User: A leucine stands out on a helix of this target, a greasy side chain flanked by a lysine and an arginine. The protein is a hemerythrin-like domain-containing protein from Burkholderiales, and I have a 69-residue minibinder against it.

Target: MSSQKAWPEAIPTTPFKVHEQIEYRVQGRILHTTARGPFKDIVEAIPPTITGFIQRLTQQGRWGQIVTFQQSALISPAALQNFAVYLKLRYKNQATKPVVALVFEADVEGGHLLAPEFLKCYLDASIQSQVFEHYANALLWVKAEISQFSTRLKWKDSYTIGDPAIDEQHRELFKRAVDVVAATSHEGQVISATRLFQYMRTHLSHEEELMRKLHYPDVEPHTREHQALLARLNTISLKIANENLVIADLEEFLGDRFLQHMETADTDLAQFAKATKSI

Starting binder: DDLDDLTLEEILEAIDSPGFGPPNAAQFIRQVIRENGLSDDDDDDDETFELLRQFLRYVRENRAEAAAR

Structure prediction before any mutation:
Amino acid sequence: MSSQKAWPEAIPTTPFKVHEQIEYRVQGRILHTTARGPFKDIVEAIPPTITGFIQRLTQQGRWGQIVTFQQSALISPAALQNFAVYLKLRYKNQATKPVVALVFEADVEGGHLLAPEFLKCYLDASIQSQVFEHYANALLWVKAEISQFSTRLKWKDSYTIGDPAIDEQHRELFKRAVDVVAATSHEGQVISATRLFQYMRTHLSHEEELMRKLHYPDVEPHTREHQALLARLNTISLKIANENLVIADLEEFLGDRFLQHMETADTDLAQFAKATKSI
Amino acid sequence: DDLDDLTLEEILEAIDSPGFGPPNAAQFIRQVIRENGLSDDDDDDDETFELLRQFLRYVRENRAEAAAR
Repeated sequence: MSSQKAWPEAIPTTPFKVHEQIEYRVQGRILHTTARGPFKDIVEAIPPTITGFIQRLTQQGRWGQIVTFQQSALISPAALQNFAVYLKLRYKNQATKPVVALVFEADVEGGHLLAPEFLKCYLDASIQSQVFEHYANALLWVKAEISQFSTRLKWKDSYTIGDPAIDEQHRELFKRAVDVVAATSHEGQVISATRLFQYMRTHLSHEEELMRKLHYPDVEPHTREHQALLARLNTISLKIANENLVIADLEEFLGDRFLQHMETADTDLAQFAKATKSI
Repeated sequence: DDLDDLTLEEILEAIDSPGFGPPNAAQFIRQVIRENGLSDDDDDDDETFELLRQFLRYVRENRAEAAAR
């Protein structure tokens, strides 16, 4: 099977010198890096602008890097040792370390010999890393690893309240929150956040219509909880639009605020609805 | 061995010296110092200081290997 290009052609936004050894771009939650050996001083080949991208990716949650070696992976022992310490310093106090795929295709000089050595540098820095012979497999692996969700956004069957229609809507809300975190681009996050907000509004309106039809006695406090939930979600949506998503805010919203609403106010409504029907 | 006990000020003098050479390594060291809030008030046994001293050692060793002909 012939190798395919490691990623879609990038849209260049800056002029490039021919033969730069390390180049990078960010697409979604992945830092795509090419590294063209041999390396006399690999730390000097790393552009200093990478720091800002690493900082932004780290602040916004789980992320990955794909390092595609091209031409050669040859490196001196001193340069390799310096790179190992560089990685430890780079990621020493980071809240989130990346998952890193190292790609050494068959035509990379010294790739099979040096791949274990580069891998050791990452593993010694406590960075989850794996070696690949094909870019496509690396991409699949990185996407899978960074798309893992916190347990606070995962639907659990214990969250059911006993009304199948409401339970289905609650499950869908958790799924749409996962879609926001799983999005790999800013545009995707905005689309997913919009879909989550629209569904929440629709869901809460259906509950309010049910309360009206049943002449539910606690309609006013229940509706006030709905207003507070929408206001918080709107604040989160505005942060996403401004590229300021903090994933912990969405986790707190769904796993604390909305869950408490489901377990108290929605459960009371469901029980009232059942009692009214049995009359 | 002379690198094992460098203070923050001595590290900064080393990377600013005319013979240091590698500007991206120097910039990286400055960035690490800033991001970690390092100052001369910090304990000499701090793990970050030990890594910075080790990084300087390997930068120097790498230059010596590259200069060999």

How do they meet?

Model: Every structure and outcome here is computed, so statements about binding are predictions from a modeled interface, not measurements. That leucine, target L89, lies against binder F28 and V32 from helix 2 and L51, L52 and F55 from helix 3. The start of helix 2 hydrogen-bonds to target E44, while binder Y58 rests on target Q81, N82 and V85. Each variant is compared with its parent, the best design so far.

User: What does E47F do in helix 3?

Model: E47F ranks far lower. The glutamate forms a salt bridge with target K92, which phenylalanine cannot make. The variant has no reliable placement on the target, however, so whether that loss is the cause stays unclear.

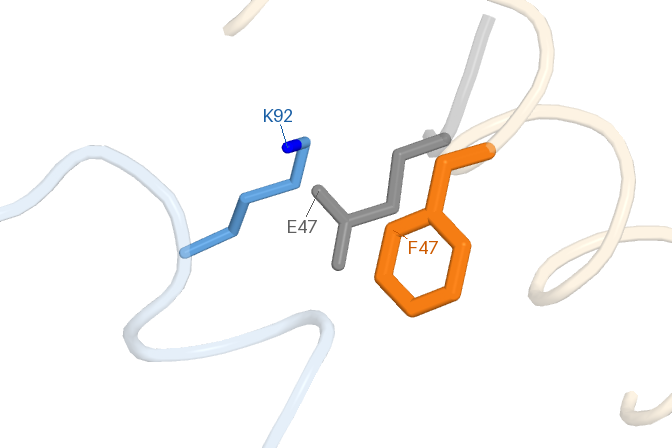
E47F beside target K92, with the old side chain gray, the new one orange and target residues blue. In every panel, a dashed line is a polar contact in that particular model; the text goes by what most predictions agree on, which may be fewer bonds.

User: And T48D, next door?

Model: T48D ranks lower. Threonine hydrogen-bonds to target K92, whereas aspartate only rests against it, and binder E47 loses its packing on that lysine. An opposite charge apparently doesn't ensure a good fit.

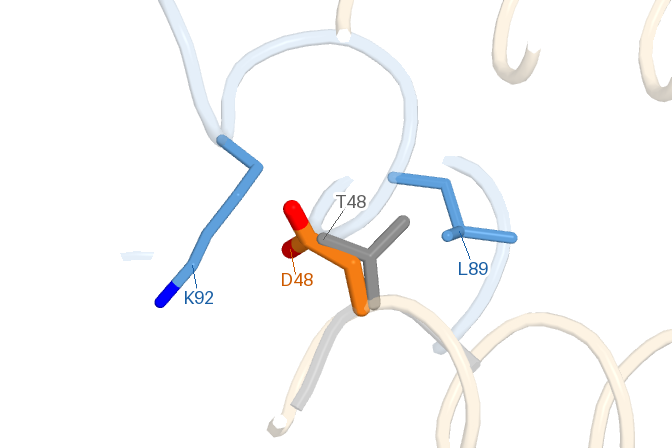
T48D with target L89 and K92.

User: What about A25S in helix 2?

Model: A25S is predicted to bind more tightly and becomes the parent. Serine keeps the backbone hydrogen bond to target E44 and adds one through its hydroxyl, a plausible source of the gain. The binder also shifts: its Y58 leaves target Q81 and V85 for A78, A79 and the backbone of K40.

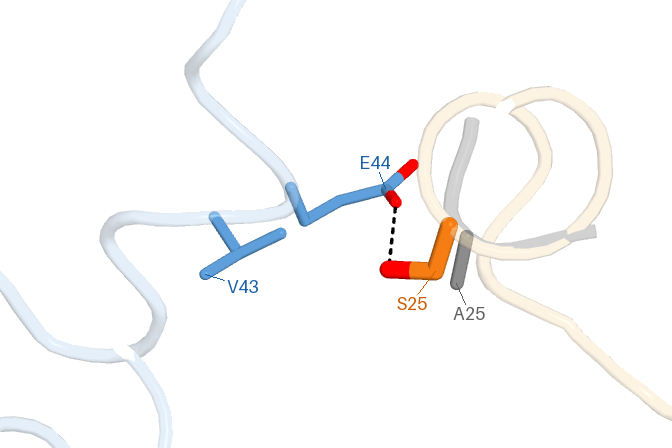
A25S with target V43 and E44, the old binder overlaid on the new pose.

User: How do F28V, L51H and A66G fare together?

Model: That variant ranks far lower, and its docking is uncertain. In the parent, F28 covers target Y86, L89 and R90, L51 meets target V85, K88 and L89, and A66 just grazes target K40. Shrinking one hydrophobic side chain and making another polar probably disrupts this patch, but no single substitution can be blamed.

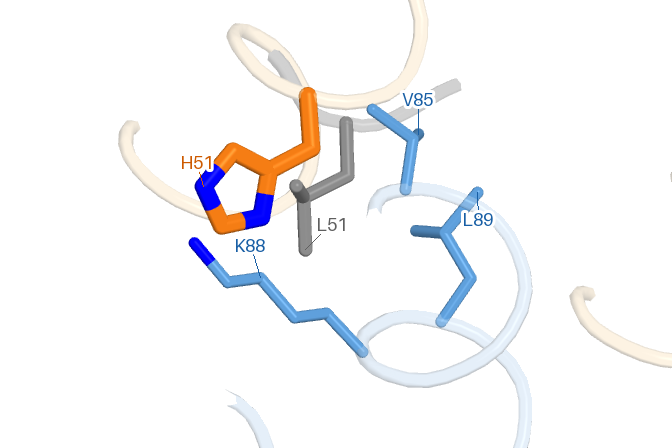
L51H with target V85, K88 and L89.

User: What happens with D43P in helix 3?

Model: D43P ranks higher and is carried forward. Neither residue keeps a lasting contact with the target, so the contacts don't explain the gain.

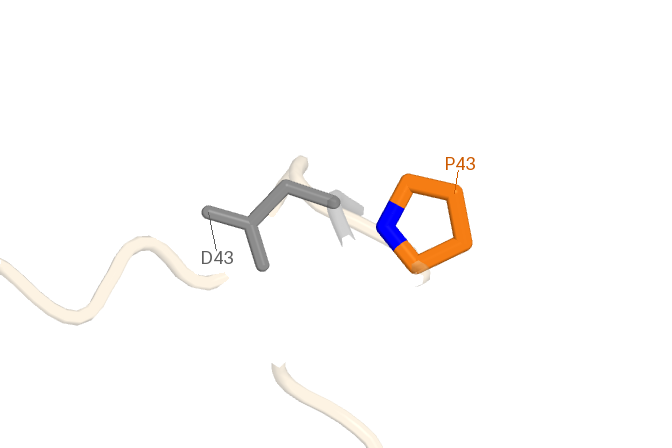
D43P, with no target residue near enough to draw.

User: And E47Y, F55L and Y58F, all in helix 3?

Model: Together they rank higher, giving a new parent. Y47 gives up the salt bridge to target K92 and only brushes target K88, so that bridge is dispensable in this setting. L55 retains target V85 and L89 but loses V43 and N82. F58 still lies against target D41, A78, A79 and N82, without tyrosine's hydrogen bond to the K40 backbone. These are mostly losses, leaving the gain unexplained and its source unassigned.

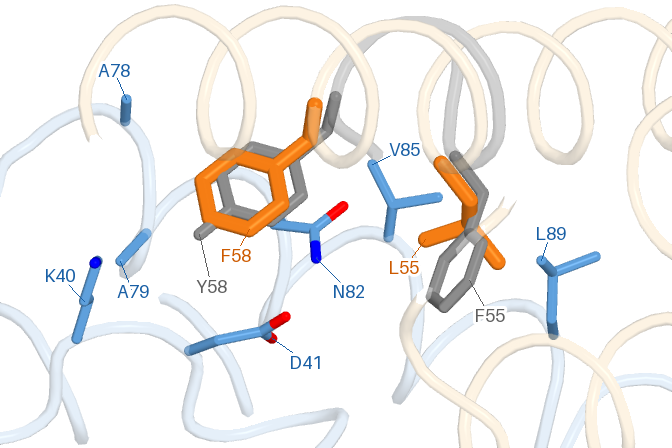
Y58F and F55L with target K40, D41, A78, A79, N82, V85 and L89.

User: What does L55M do?

Model: L55M is predicted to bind much more weakly. Leucine sits on target V85 and L89, while methionine finds no stable partner. The binder moves, and its N36 loses a hydrogen bond to target N93. The flexible chain may fill this spot less well than leucine or phenylalanine.

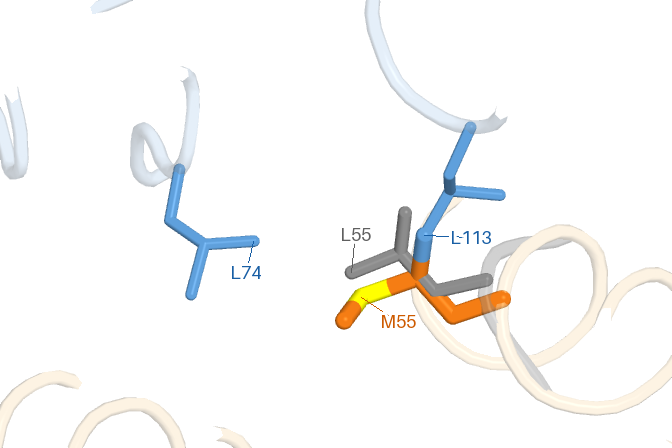
L55M with target L74 and L113, the old binder overlaid on the new pose.

User: How about L3I, L8I and F58V?

Model: This combination ranks far lower. Binder positions 3, in a loop, and 8, in helix 1, make no lasting target contact before or after. V58 keeps target A78 and N82 but loses D41 and A79, and binder L55 comes off target V85. New contacts with target K88 and K92 evidently don't compensate. The missing ring is a suspect, though this variant doesn't isolate it.

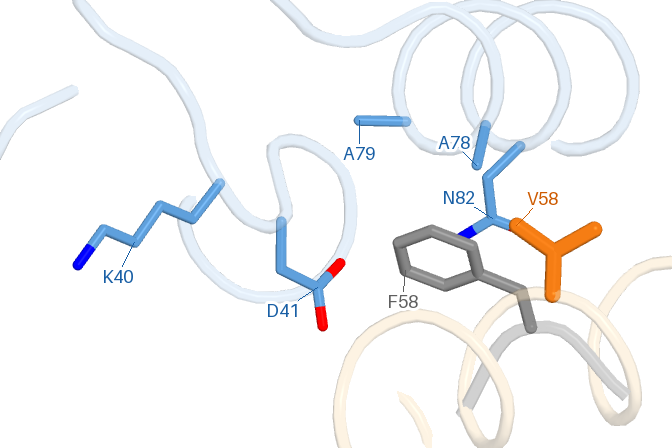
F58V with target K40, D41, A78, A79 and N82.

User: And N62R, further along helix 3?

Model: N62R ranks about level, and the parent stays. Both side chains lean on target K40. Arginine brings a positive charge close to that lysine, perhaps offsetting any benefit of its longer reach.

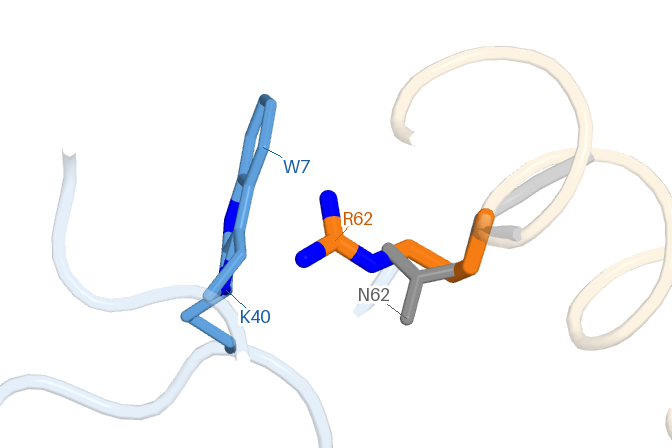
N62R with target W7 and K40, the old binder overlaid on the new pose.

User: What about P23L, at the start of helix 2?

Model: Predicted binding is essentially unchanged, so P23L isn't kept. Proline only skims target E44, while leucine rests on both E44 and F16. Binder N24 regains a hydrogen bond to the target I46 backbone, but binder P22 loses E44, so the changes may cancel.

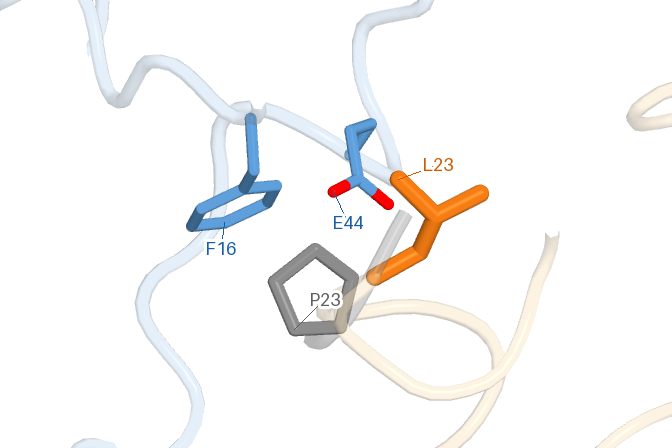
P23L with target F16 and E44, the old binder overlaid on the new pose.

User: What comes of F28L, N36Q and L51F?

Model: They rank far lower, with no dependable pose. In the parent, F28 and L51 both meet target L89, and N36 hydrogen-bonds to target K92 and N93. Swapping the ring and the leucine could spoil the fit, as could lengthening the amide.

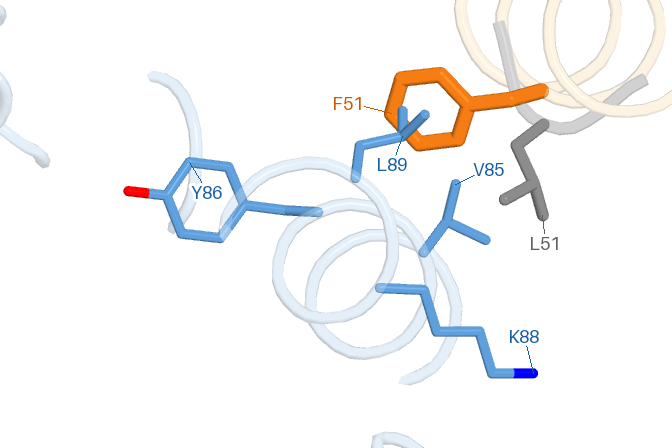
L51F with target V85, Y86, K88 and L89, the variant overlaid on the parent's pose.

User: And N36Q alone?

Model: N36Q also ranks far lower and cannot be placed with confidence. Glutamine offers the same amide one carbon further out, so the bonds to target K92 and N93 probably depend on asparagine's length. This substitution could account for the previous result, leaving F28L and L51F unjudged.

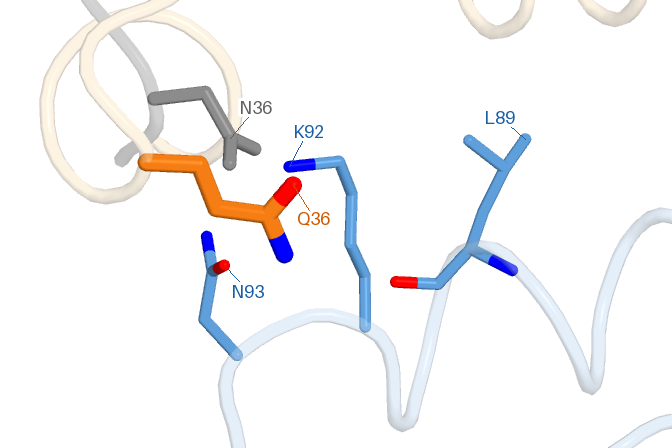
N36Q with target L89, K92 and N93, the variant overlaid on the parent's pose.

User: What does F58V do by itself?

Model: Much weaker binding is predicted for F58V. Where the ring spans target D41, A78, A79 and N82, valine reaches only N82. The pose shifts, and binder L55 again loses target V85. Valine seems too small to bridge the target's loop and helix here.

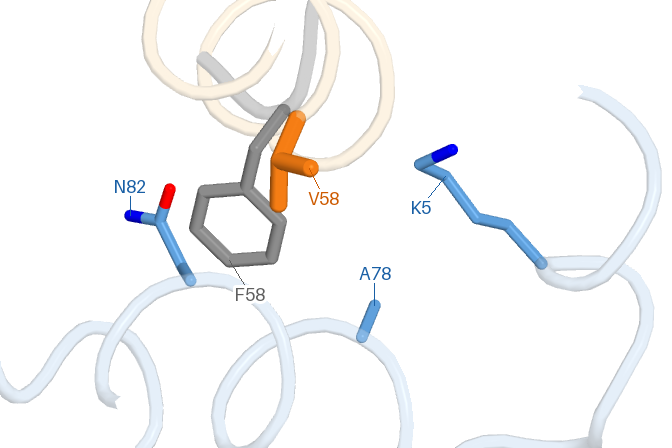
F58V with target K5, A78 and N82, the old binder overlaid on the new pose.

User: How do N24R, V32L and R69L compare?

Model: That variant falls far below the parent in rank, with no trustworthy pose. Binder N24 hydrogen-bonds to target E44, V32 touches target L89, and the terminal R69 sits near the like-charged target K40. Larger residues at 24 and 32 might crowd the interface, outweighing any relief from repulsion, but their effects can't be separated.

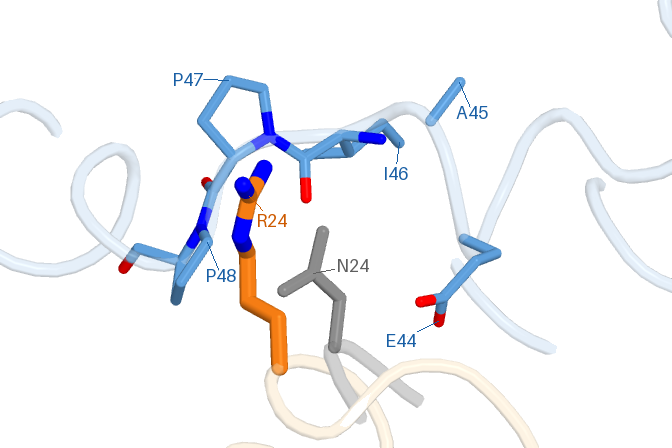
N24R with target E44, A45, I46, P47 and P48, the variant overlaid on the parent's pose.

User: What about F58H?

Model: F58H ranks far lower, and its placement is unresolved. Histidine keeps a ring, but a smaller, more polar one. Target A78 and A79 offer methyl groups, which likely suit the larger, greasier ring of phenylalanine or tyrosine.

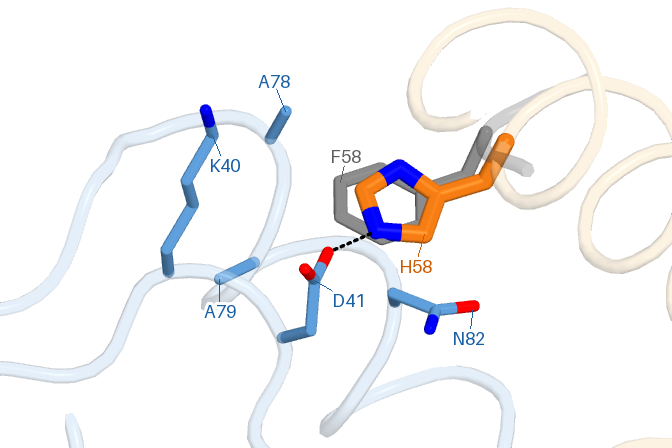
F58H with target K40, D41, A78, A79 and N82.

User: And S25N, V32F and T48I?

Model: The three together are predicted to bind far more weakly, and no convincing pose emerges. In the parent, S25 hydrogen-bonds to target E44, V32 meets target L89, and T48 lies against target K92. Each replacement is bulkier, so crowding is plausible, though the culprit is unknown.

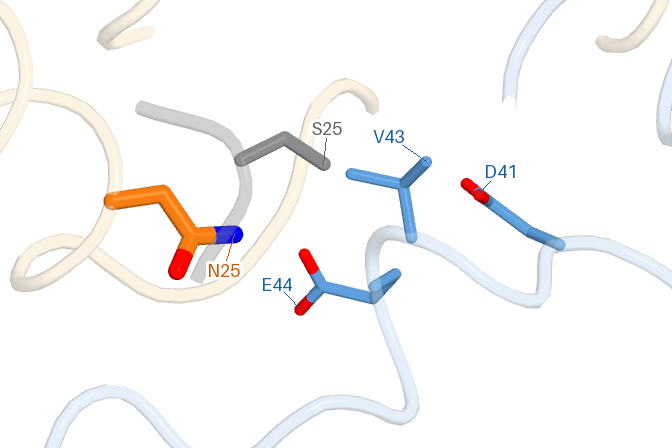
S25N with target D41, V43 and E44, the variant overlaid on the parent's pose.

User: Which design is best overall?

Model: The one carrying A25S, D43P, E47Y, F55L and Y58F. It ranks far higher than the start, and its interface is predicted with confidence.

Final binder: DDLDDLTLEEILEAIDSPGFGPPNSAQFIRQVIRENGLSDDDPDDDYTFELLRQLLRFVRENRAEAAAR

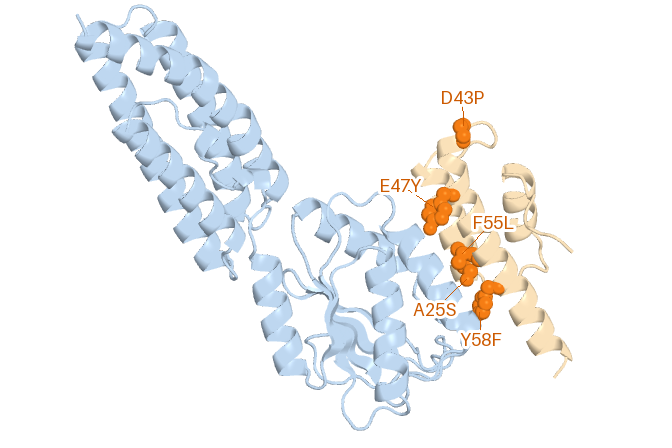
The whole final complex, target pale blue and binder pale orange, with side chains that differ from the start as orange spheres.

User: So what does this target want from a binder?

Model: The predictions favor a hydrophobic center, with binder F28, V32, L51 and L55 around target L89 and V85, and a phenyl ring at binder 58 against target A78 and A79. At the edges they favor short polar side chains: N24 and S25 bonding to target E44, and N36 to target K92 and N93. Single substitutions support the choices at 25, 36, 55 and 58, while 24, 28, 32 and 51 rest on contacts and combined changes. Binder positions 23 and 62 each tolerate the replacement tried, and proline is favored at 43 without a steady target contact.

They disfavor valine or histidine at binder 58, methionine at 55, glutamine at 36, aspartate at 48 and phenylalanine at 47, although tyrosine at 47 is accepted in combination.